Researcher: The target is a DUF1643 domain-containing protein from Cyanobacteriota: MTTEGLDSRNDESVDSPDKALLTIVTNSQDGSATFDMSYQYRYCLTHTWQTLDQPIRQVTFIMLNPSTADAATDDPTIRACSQFAKRWGYNHLTIVNLFAYRTSQPSNLIKAANPIGQGNDSYLLKATETADQVILAWGNWGNLSNRAQTVVDLLAPYHHKLYYLVRNRSGHPRHPLYIKRTTQPKPWR

The starting minibinder is: MIDRLIRLVRKFLIFADKIILKTNSLSLSKEVYRKLKEREEEVSYGVRVRQERDGREVIFEKL

A model of the two together, with the target as the first chain:
Amino acid sequence: MTTEGLDSRNDESVDSPDKALLTIVTNSQDGSATFDMSYQYRYCLTHTWQTLDQPIRQVTFIMLNPSTADAATDDPTIRACSQFAKRWGYNHLTIVNLFAYRTSQPSNLIKAANPIGQGNDSYLLKATETADQVILAWGNWGNLSNRAQTVVDLLAPYHHKLYYLVRNRSGHPRHPLYIKRTTQPKPWR
Amino acid sequence: MIDRLIRLVRKFLIFADKIILKTNSLSLSKEVYRKLKEREEEVSYGVRVRQERDGREVIFEKL
């Protein structure tokens, strides 16, 4: 048997084969998004408001997966997250996902060979590290492949930053789209 | 690969001001830049393809 249990991922080389991902970053007046080369994965989306001479105050939402909608500015989920972020006094929104695989149908995550996306955990870690607050909002599908629990475990060093808006009956944190905008975040426990 | 990149970049330039190709592989970045620069006119009118000084990023930006 191999010694994989003893191996460490602390290789500092930026040219390591497992780090040789080509990604595409789009920058616009409103923010940015990061995709893989096939456009099948979105690892990160950011939105920034006028912040001249203001320190960055970042909120991160962790949702289930990106949709396939490509409308540049008219995504209802992003609008909902932005409305929450503005109401809470943040000037920077980051959206990351349990699964980076772009689909409008969560059931397609079952069929995908790799719904998480190579390197997605690094984006989750970075988006949490830089955030002042993290909102968990992935819904009932978050238990697919034990992914929600795996991500909560990954983010353990940042547990104090984890919040939710509403829990579904399943115990999973609800997607933000249909939540009243006056809802205040509650600590994740 | 390059044909797909050009199609994606054209799509993104409808709403984005700048597109950045990132990789942690210097050799991949240099090869992609060379091929894209050779076909710069296929991207879009008024768009420049350039490479950052460290050679790790390829940038499409509107002039």
């Amino acid at each position: 048997m191999t010694t994989e249990g003893l191996d460490s991922r602390n290789d500092e080389s930026v040219d390591s084969p497992d780090k040789a991902l080509l990604t595409i970053v789009t920058n616009s007046q409103d923010g940015s998004a990061t995709f893989d080369m096939s456009y099948q994965y979105r690892y990160c989306l950011t939105h920034t408001w006028q912040t001249l001479d203001q320190p960055i105050r970042q909120v991160t939402f962790i949702m289930l997966n990106p949709s396939t909608a490509d409308a540049a500015t008219d995504d209802p989920t992003i609008r909902a997250c932005s409305q929450f972020a503005k109401r809470w006094g943040y000037n920077h929104l980051t959206i990351v996902n349990l699964f980076a695989y772009r689909t409008s149908q969560p059931s397609n995550l079952i069929k995908a060979a790799n719904p998480i996306g190579q390197g997605n955990d690094s984006y989750l870690l970075k988006a949490t590290e830089t955030a002042d607050q993290v909102i968990l909002a992935w819904g009932n599908w978050g238990n697919l492949s034990n992914r929600a629990q795996t991500v909560v475990d990954l983010l353990a060093p940042y547990h104090h930053k984890l919040y939710y808006l509403v829990r579904n009956r399943s115990g999973h944190p609800r997607h933000p789209l249909y939540i009243k905008r006056t809802t205040q975040p509650k600590p994740w426990r | 690969m390059i044909d797909r990149l050009i199609r994606l970049v054209r799509k993104f330039l409808i709403f984005a001001d700048k597109i950045i190709l990132k990789t942690n592989s210097l050799s991949l970045s240099k090869e992609v830049y060379r091929k894209l620069k050779e076909r710069e006119e296929e991207v879009s009118y008024g768009v420049r393809v350039r490479q950052e000084r460290d050679g790790r990023e390829v940038i499409f930006e509107k002039l």

Modeller: Every structure and every effect on binding here comes from computational prediction, not measurement.

Researcher: What do I19M, T23V and N24E do to the binder?

Modeller: Predicted binding is much weaker. In the parent sequence, first-strand residues Ile19 and Thr23 rest against target Thr26 and Leu22, while Asn24 grazes a target loop. The mutant cannot be placed reliably, so the responsible mutation is unclear.

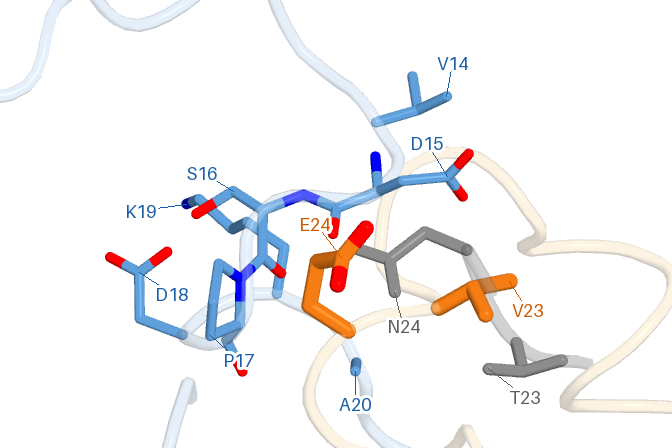
N24E and T23V are overlaid on the parent's pose near target Asp15, Lys19 and Ala20, with old side chains gray, new ones orange and target residues blue. Throughout, dashed lines are the polar contacts of just the one model drawn; the text counts only contacts that most of the models share.

Researcher: What about M1F with D17L?

Modeller: The pair comes out far behind in the prediction, with no dependable binding position. The parent's Met1 touches target Met37, and its strand residue Asp17 hydrogen-bonds to the backbone of target Asn27 and Gln29. Leucine's side chain cannot hydrogen-bond, which may contribute.

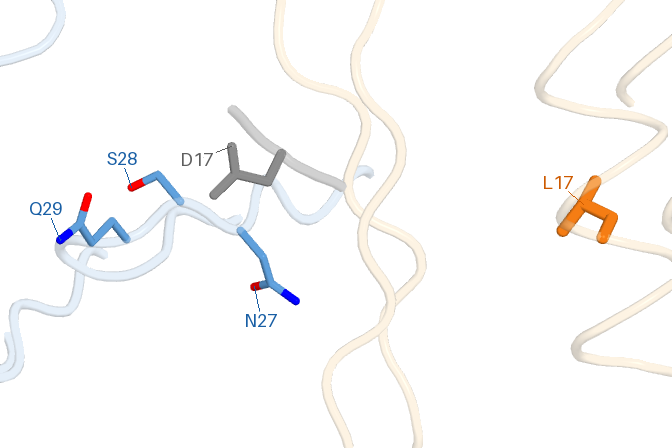
D17L is overlaid on the parent's pose beside target Asn27, Ser28 and Gln29.

Researcher: And three tryptophans, M1W, F15W and K22W?

Modeller: Predicted affinity decreases sharply. Binder Met1, first-helix Phe15 and strand residue Lys22 originally meet target Met37, Ala72 and Val25, respectively. The larger rings may not fit, though the mutant's placement is too uncertain to tell.

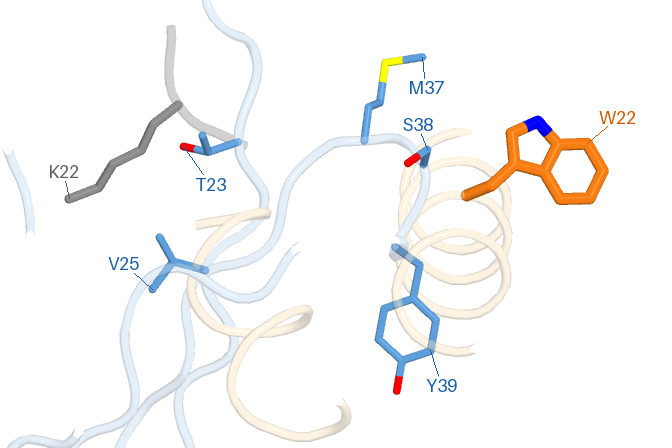
K22W is superimposed on the parent's pose with target Thr23, Val25 and Tyr39.

Researcher: How do F15Y and K22F fare?

Modeller: They are expected to hurt. Binder Tyr15 loses phenylalanine's contact with target Ala72 and only brushes Ser28 and Ala71. Binder Phe22 keeps the backbone bond to target Thr23 but loses the packing against Val25, which lysine's flexible chain may reach more easily.

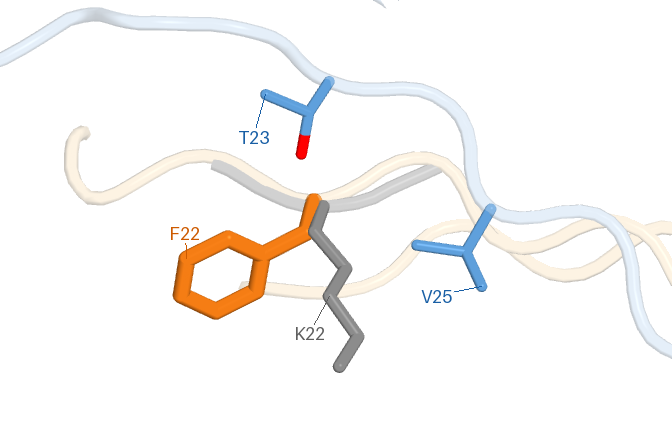
K22F is shown beside target Thr23 and Val25.

Researcher: What happens with R4I, I19A and T23Y?

Modeller: These are predicted to be very damaging, leaving no trustworthy arrangement. The parent's first-helix Arg4 only skims target Met37 and Ser38, so the strand mutations are likelier causes: alanine offers target Thr26 less surface, and tyrosine may crowd target Leu22.

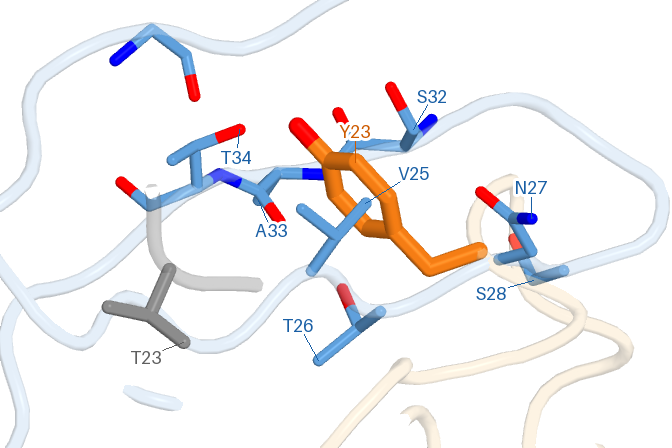
T23Y is overlaid on the parent's pose with target Val25, Thr26 and Asn27.

Researcher: And F15Y together with S44R?

Modeller: Predicted binding is stronger, and this mutant becomes the parent sequence. Binder Tyr15 now lies against target Ala72, as phenylalanine does, while binder loop position 44 has no consistent contact before or after. The contacts don't explain the gain, but the result hints that K22F is the liability in the earlier pair.

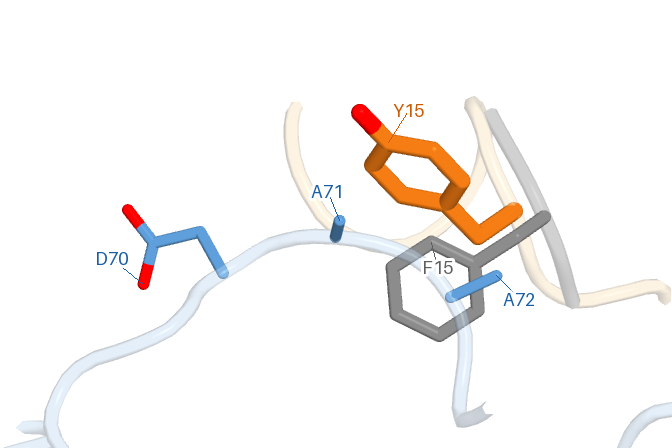
F15Y is shown with target Asp70, Ala71 and Ala72.

Researcher: What follows from L5H, K18Y and T23I?

Modeller: Predicted affinity decreases greatly. In the binder's first helix, Leu5 contacts target Leu22, Ile24 and Met37; the more polar histidine retains only Met37. Binder Tyr18 loses the backbone bond to target Asn27, and binder Ile23 leaves target Leu22. Target Met37 also trades binder Met1 for Leu21. Both hydrophobic packing and strand pairing seem to suffer.

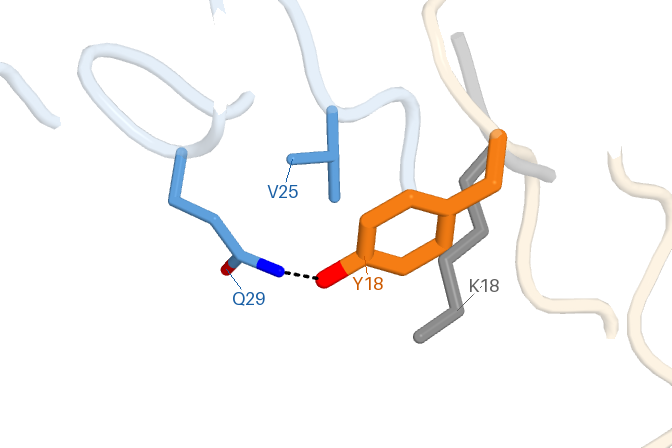
K18Y appears near target Val25 and Gln29, with the parent overlaid on the new pose.

Researcher: How about D17N, K18E and R56L?

Modeller: This mutant comes out far behind in the prediction. Its strand keeps the backbone bonds to target Asn27, and Glu18 adds a hydrogen bond there. However, binder Asn17 loses the bond to target Gln29, and binder Leu5 slips off target Leu22. Those losses may outweigh the addition. Binder loop position 56 has no lasting contact either way.

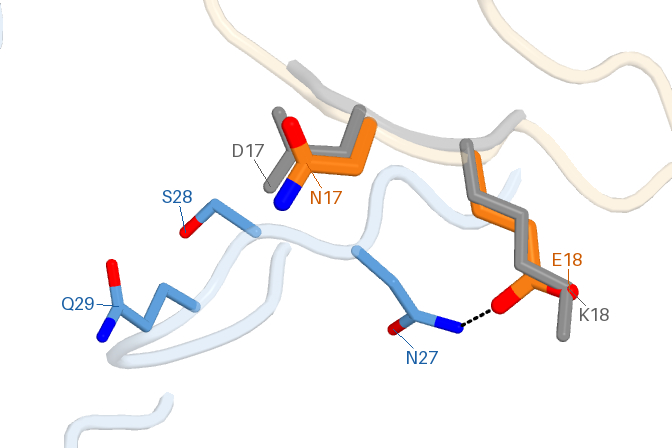
K18E and D17N are shown beside target Asn27, Ser28 and Gln29.

Researcher: What do L28F and K35Q do in the second helix?

Modeller: They are predicted to be tolerated, with binding about unchanged, and are not kept. Binder Phe28 settles against target Ala20 and Leu22, which leucine only grazes, and binder Ser25 also reaches Ala20. Binder Thr23 loses its contact with Leu22, perhaps cancelling the benefit. Neither residue at binder position 35 engages the target.

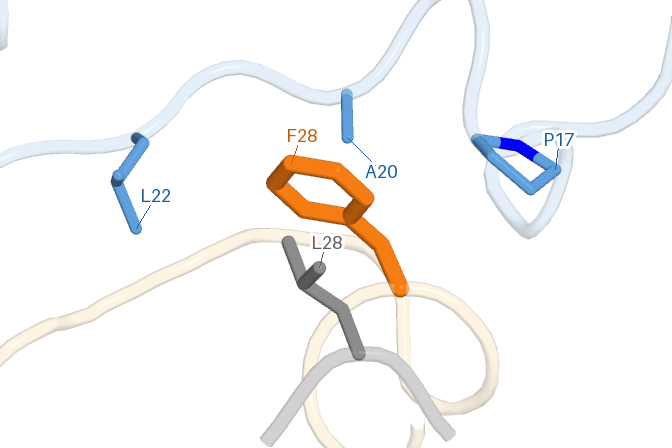
L28F is shown with target Pro17, Ala20 and Leu22.

Researcher: And V32L, E40K and E52S?

Modeller: Predicted affinity increases, so all three join the parent sequence. Second-helix Leu32 reaches target Leu22 where valine does not, plausibly because it is longer. New hydrogen bonds link binder Asn24 to target Leu21's backbone, and binder Ser25 and the Leu26 backbone to target Asp15. Binder positions 40 and 52 make no steady contact, so V32L is the likeliest contributor, though it isn't isolated.

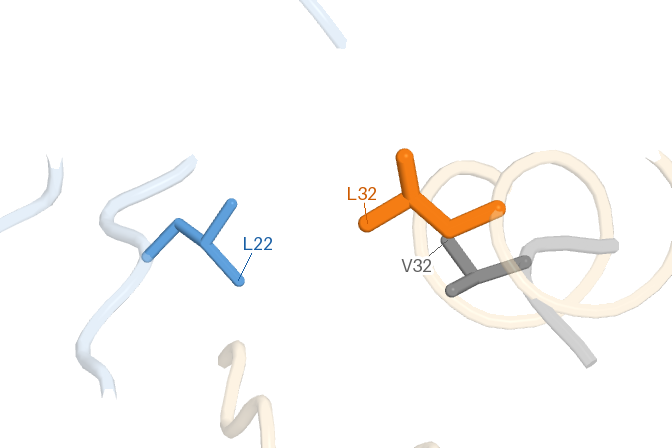
V32L is shown beside target Leu22.

Researcher: What is the effect of L5F with S25N?

Modeller: Predicted binding is far weaker, and the binder shifts. Its Phe5 meets target Ile24 and Met37 instead of Leu22, and its loop positions 25 and 26 release target Asp15. Binder Met1 and Lys11 also lose their packing against target Met37 and Tyr39. Either the bulkier ring or the altered loop could drive the shift.

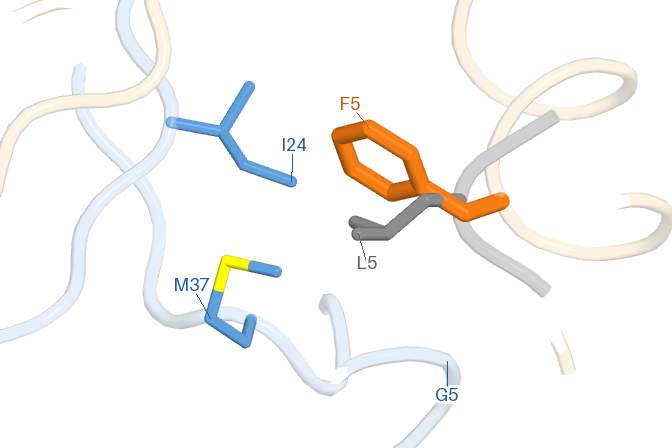
L5F appears with target Gly5, Ile24 and Met37, the parent overlaid on the new pose.

Researcher: And L5V with A16W?

Modeller: That combination is expected to hurt. Binder loop residue Trp16 spreads over target Thr26 to Ser28, Ser32 and Ala33, far beyond alanine's reach, and the adjoining binder strand gains packing. Yet binder Val5 swaps target Leu22 for Met37, binder Met1 loses Met37, and binder Asp17 loses its bond to target Gln29. The added surface apparently doesn't compensate.

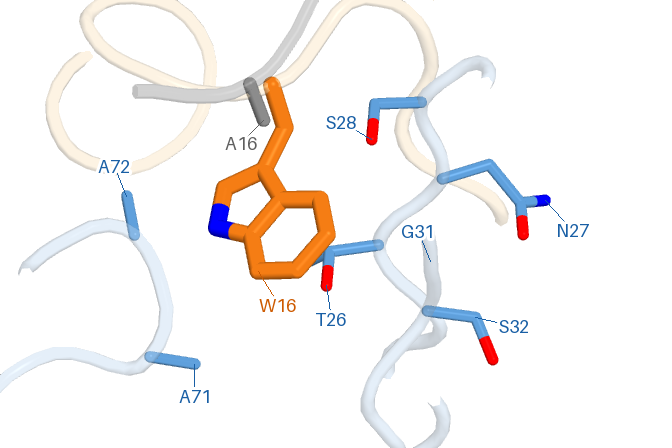
A16W is shown near target Thr26, Asn27, Ser28 and Ser32.

Researcher: What about L13F, K35Q and V49I?

Modeller: The mutant comes out behind in the prediction. These positions, in the binder's first helix, second helix and second strand, have no persistent target contact before or after, so the contacts offer no explanation.

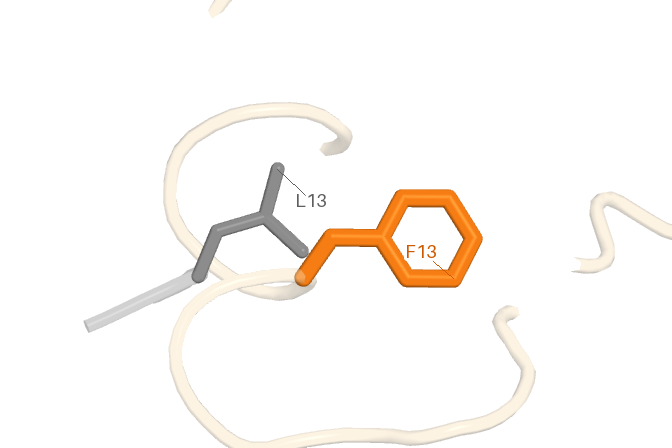
L13F is shown with no target residue close enough to draw.

Researcher: How do R4Q, K18E and Y45K fare?

Modeller: They are predicted to be advantageous and are carried into the parent sequence. Binder Glu18 keeps the backbone bond to target Asn27 and adds another hydrogen bond, plausibly with its carboxylate as acceptor. Binder Gln4 touches target Met37 more lightly than arginine, and binder loop position 45 stays uninvolved. The extra bond may help, but it also appears alongside D17N and R56L, so it guarantees nothing.

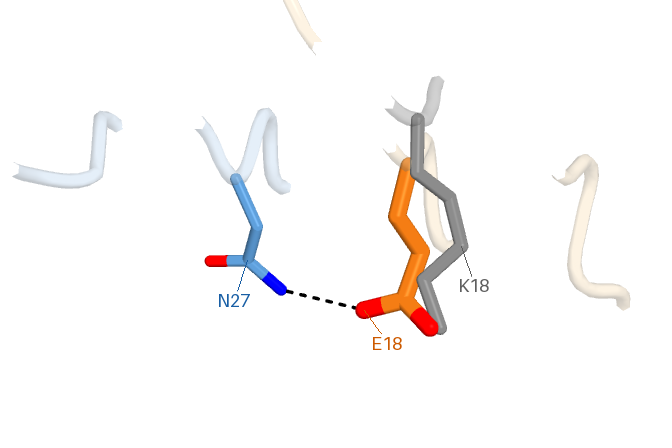
K18E is shown beside target Asn27.

Researcher: What do I20L, T23W and N24Q do?

Modeller: Predicted affinity decreases steeply, and no reliable complex emerges. The parent's Ile20 pairs backbones with target Val25. Its Thr23 and Asn24 hydrogen-bond to target Leu21's backbone, with Asn24 also bonding to target Lys19 and touching Val14. Such close approaches probably suit short polar side chains.

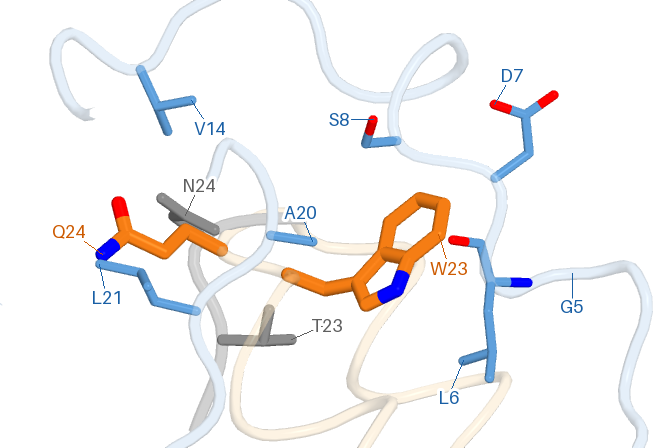
N24Q and T23W are overlaid on the parent's pose near target Val14, Ala20 and Leu21.

Researcher: And E18L with L21H?

Modeller: These are expected to hurt badly, and the binder's position becomes uncertain. Leucine cannot reproduce glutamate's side-chain bond to target Asn27, while histidine puts a polar ring where binder Leu21 covers hydrophobic target Ile24. Either could be responsible.

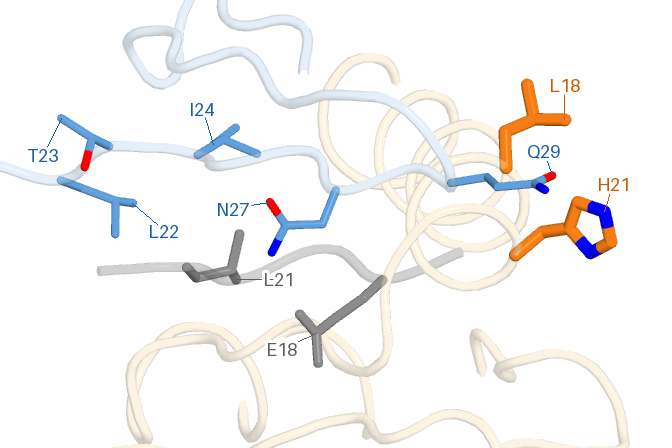
E18L and L21H are superimposed on the parent's pose near target Ile24 and Asn27.

Researcher: What happens with L8I and E18T?

Modeller: Predicted binding is weaker. In the binder's first helix, Ile8 keeps leucine's contact with target Ile24, but both it and binder Lys11 lose target Tyr39. Binder Thr18 retains only the backbone bond to target Asn27. Both new side chains branch near the backbone and may lack the reach.

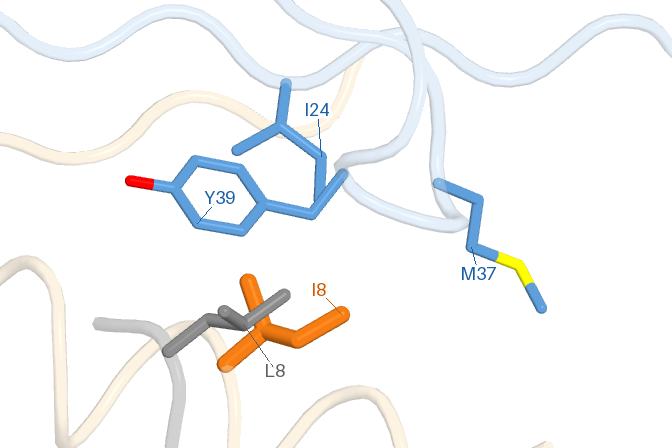
L8I is shown with target Ile24, Met37 and Tyr39.

Researcher: Which design is best overall?

Modeller: The one carrying F15Y, S44R, V32L, E40K, E52S, R4Q, K18E and Y45K, with a confidently modelled interface and far stronger predicted binding than the start: MIDQLIRLVRKFLIYADEIILKTNSLSLSKELYRKLKERKEEVRKGVRVRQSRDGREVIFEKL

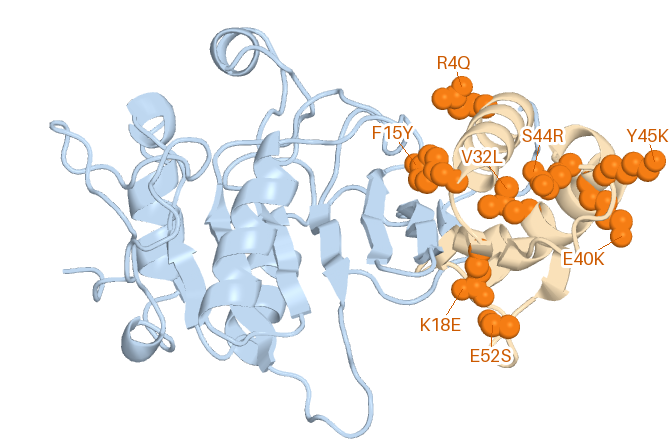
The whole complex shows the target in pale blue and the binder in pale orange, with side chains that differ from the start as orange spheres.

Researcher: So what does this target want from a binder?

Modeller: The predictions favor a strand pairing with target Thr23, Val25 and Asn27. At one end, acidic binder Asp17 and Glu18 bond to target Gln29 and Asn27; at the other, short polar binder Thr23 and Asn24 hold a target loop's backbone. Between them, aliphatic Ile19 and Leu21 and flexible Lys22 cover target Thr26, Ile24 and Val25.

They also favor hydrophobic helix faces: binder Leu5 and Leu32 on target Leu22, binder Leu8 and Phe12 on target Ile24 and Tyr39, and aromatic binder Tyr15 by target Ala71. Binder Lys11 adds a salt bridge to target Asp70.

Because the mutations come in groups, individual preferences remain inferences. Still, the predictions argue against replacing binder Leu5 or Asp17, putting large rings at binder positions 22 and 23, or trading established contacts for extra surface.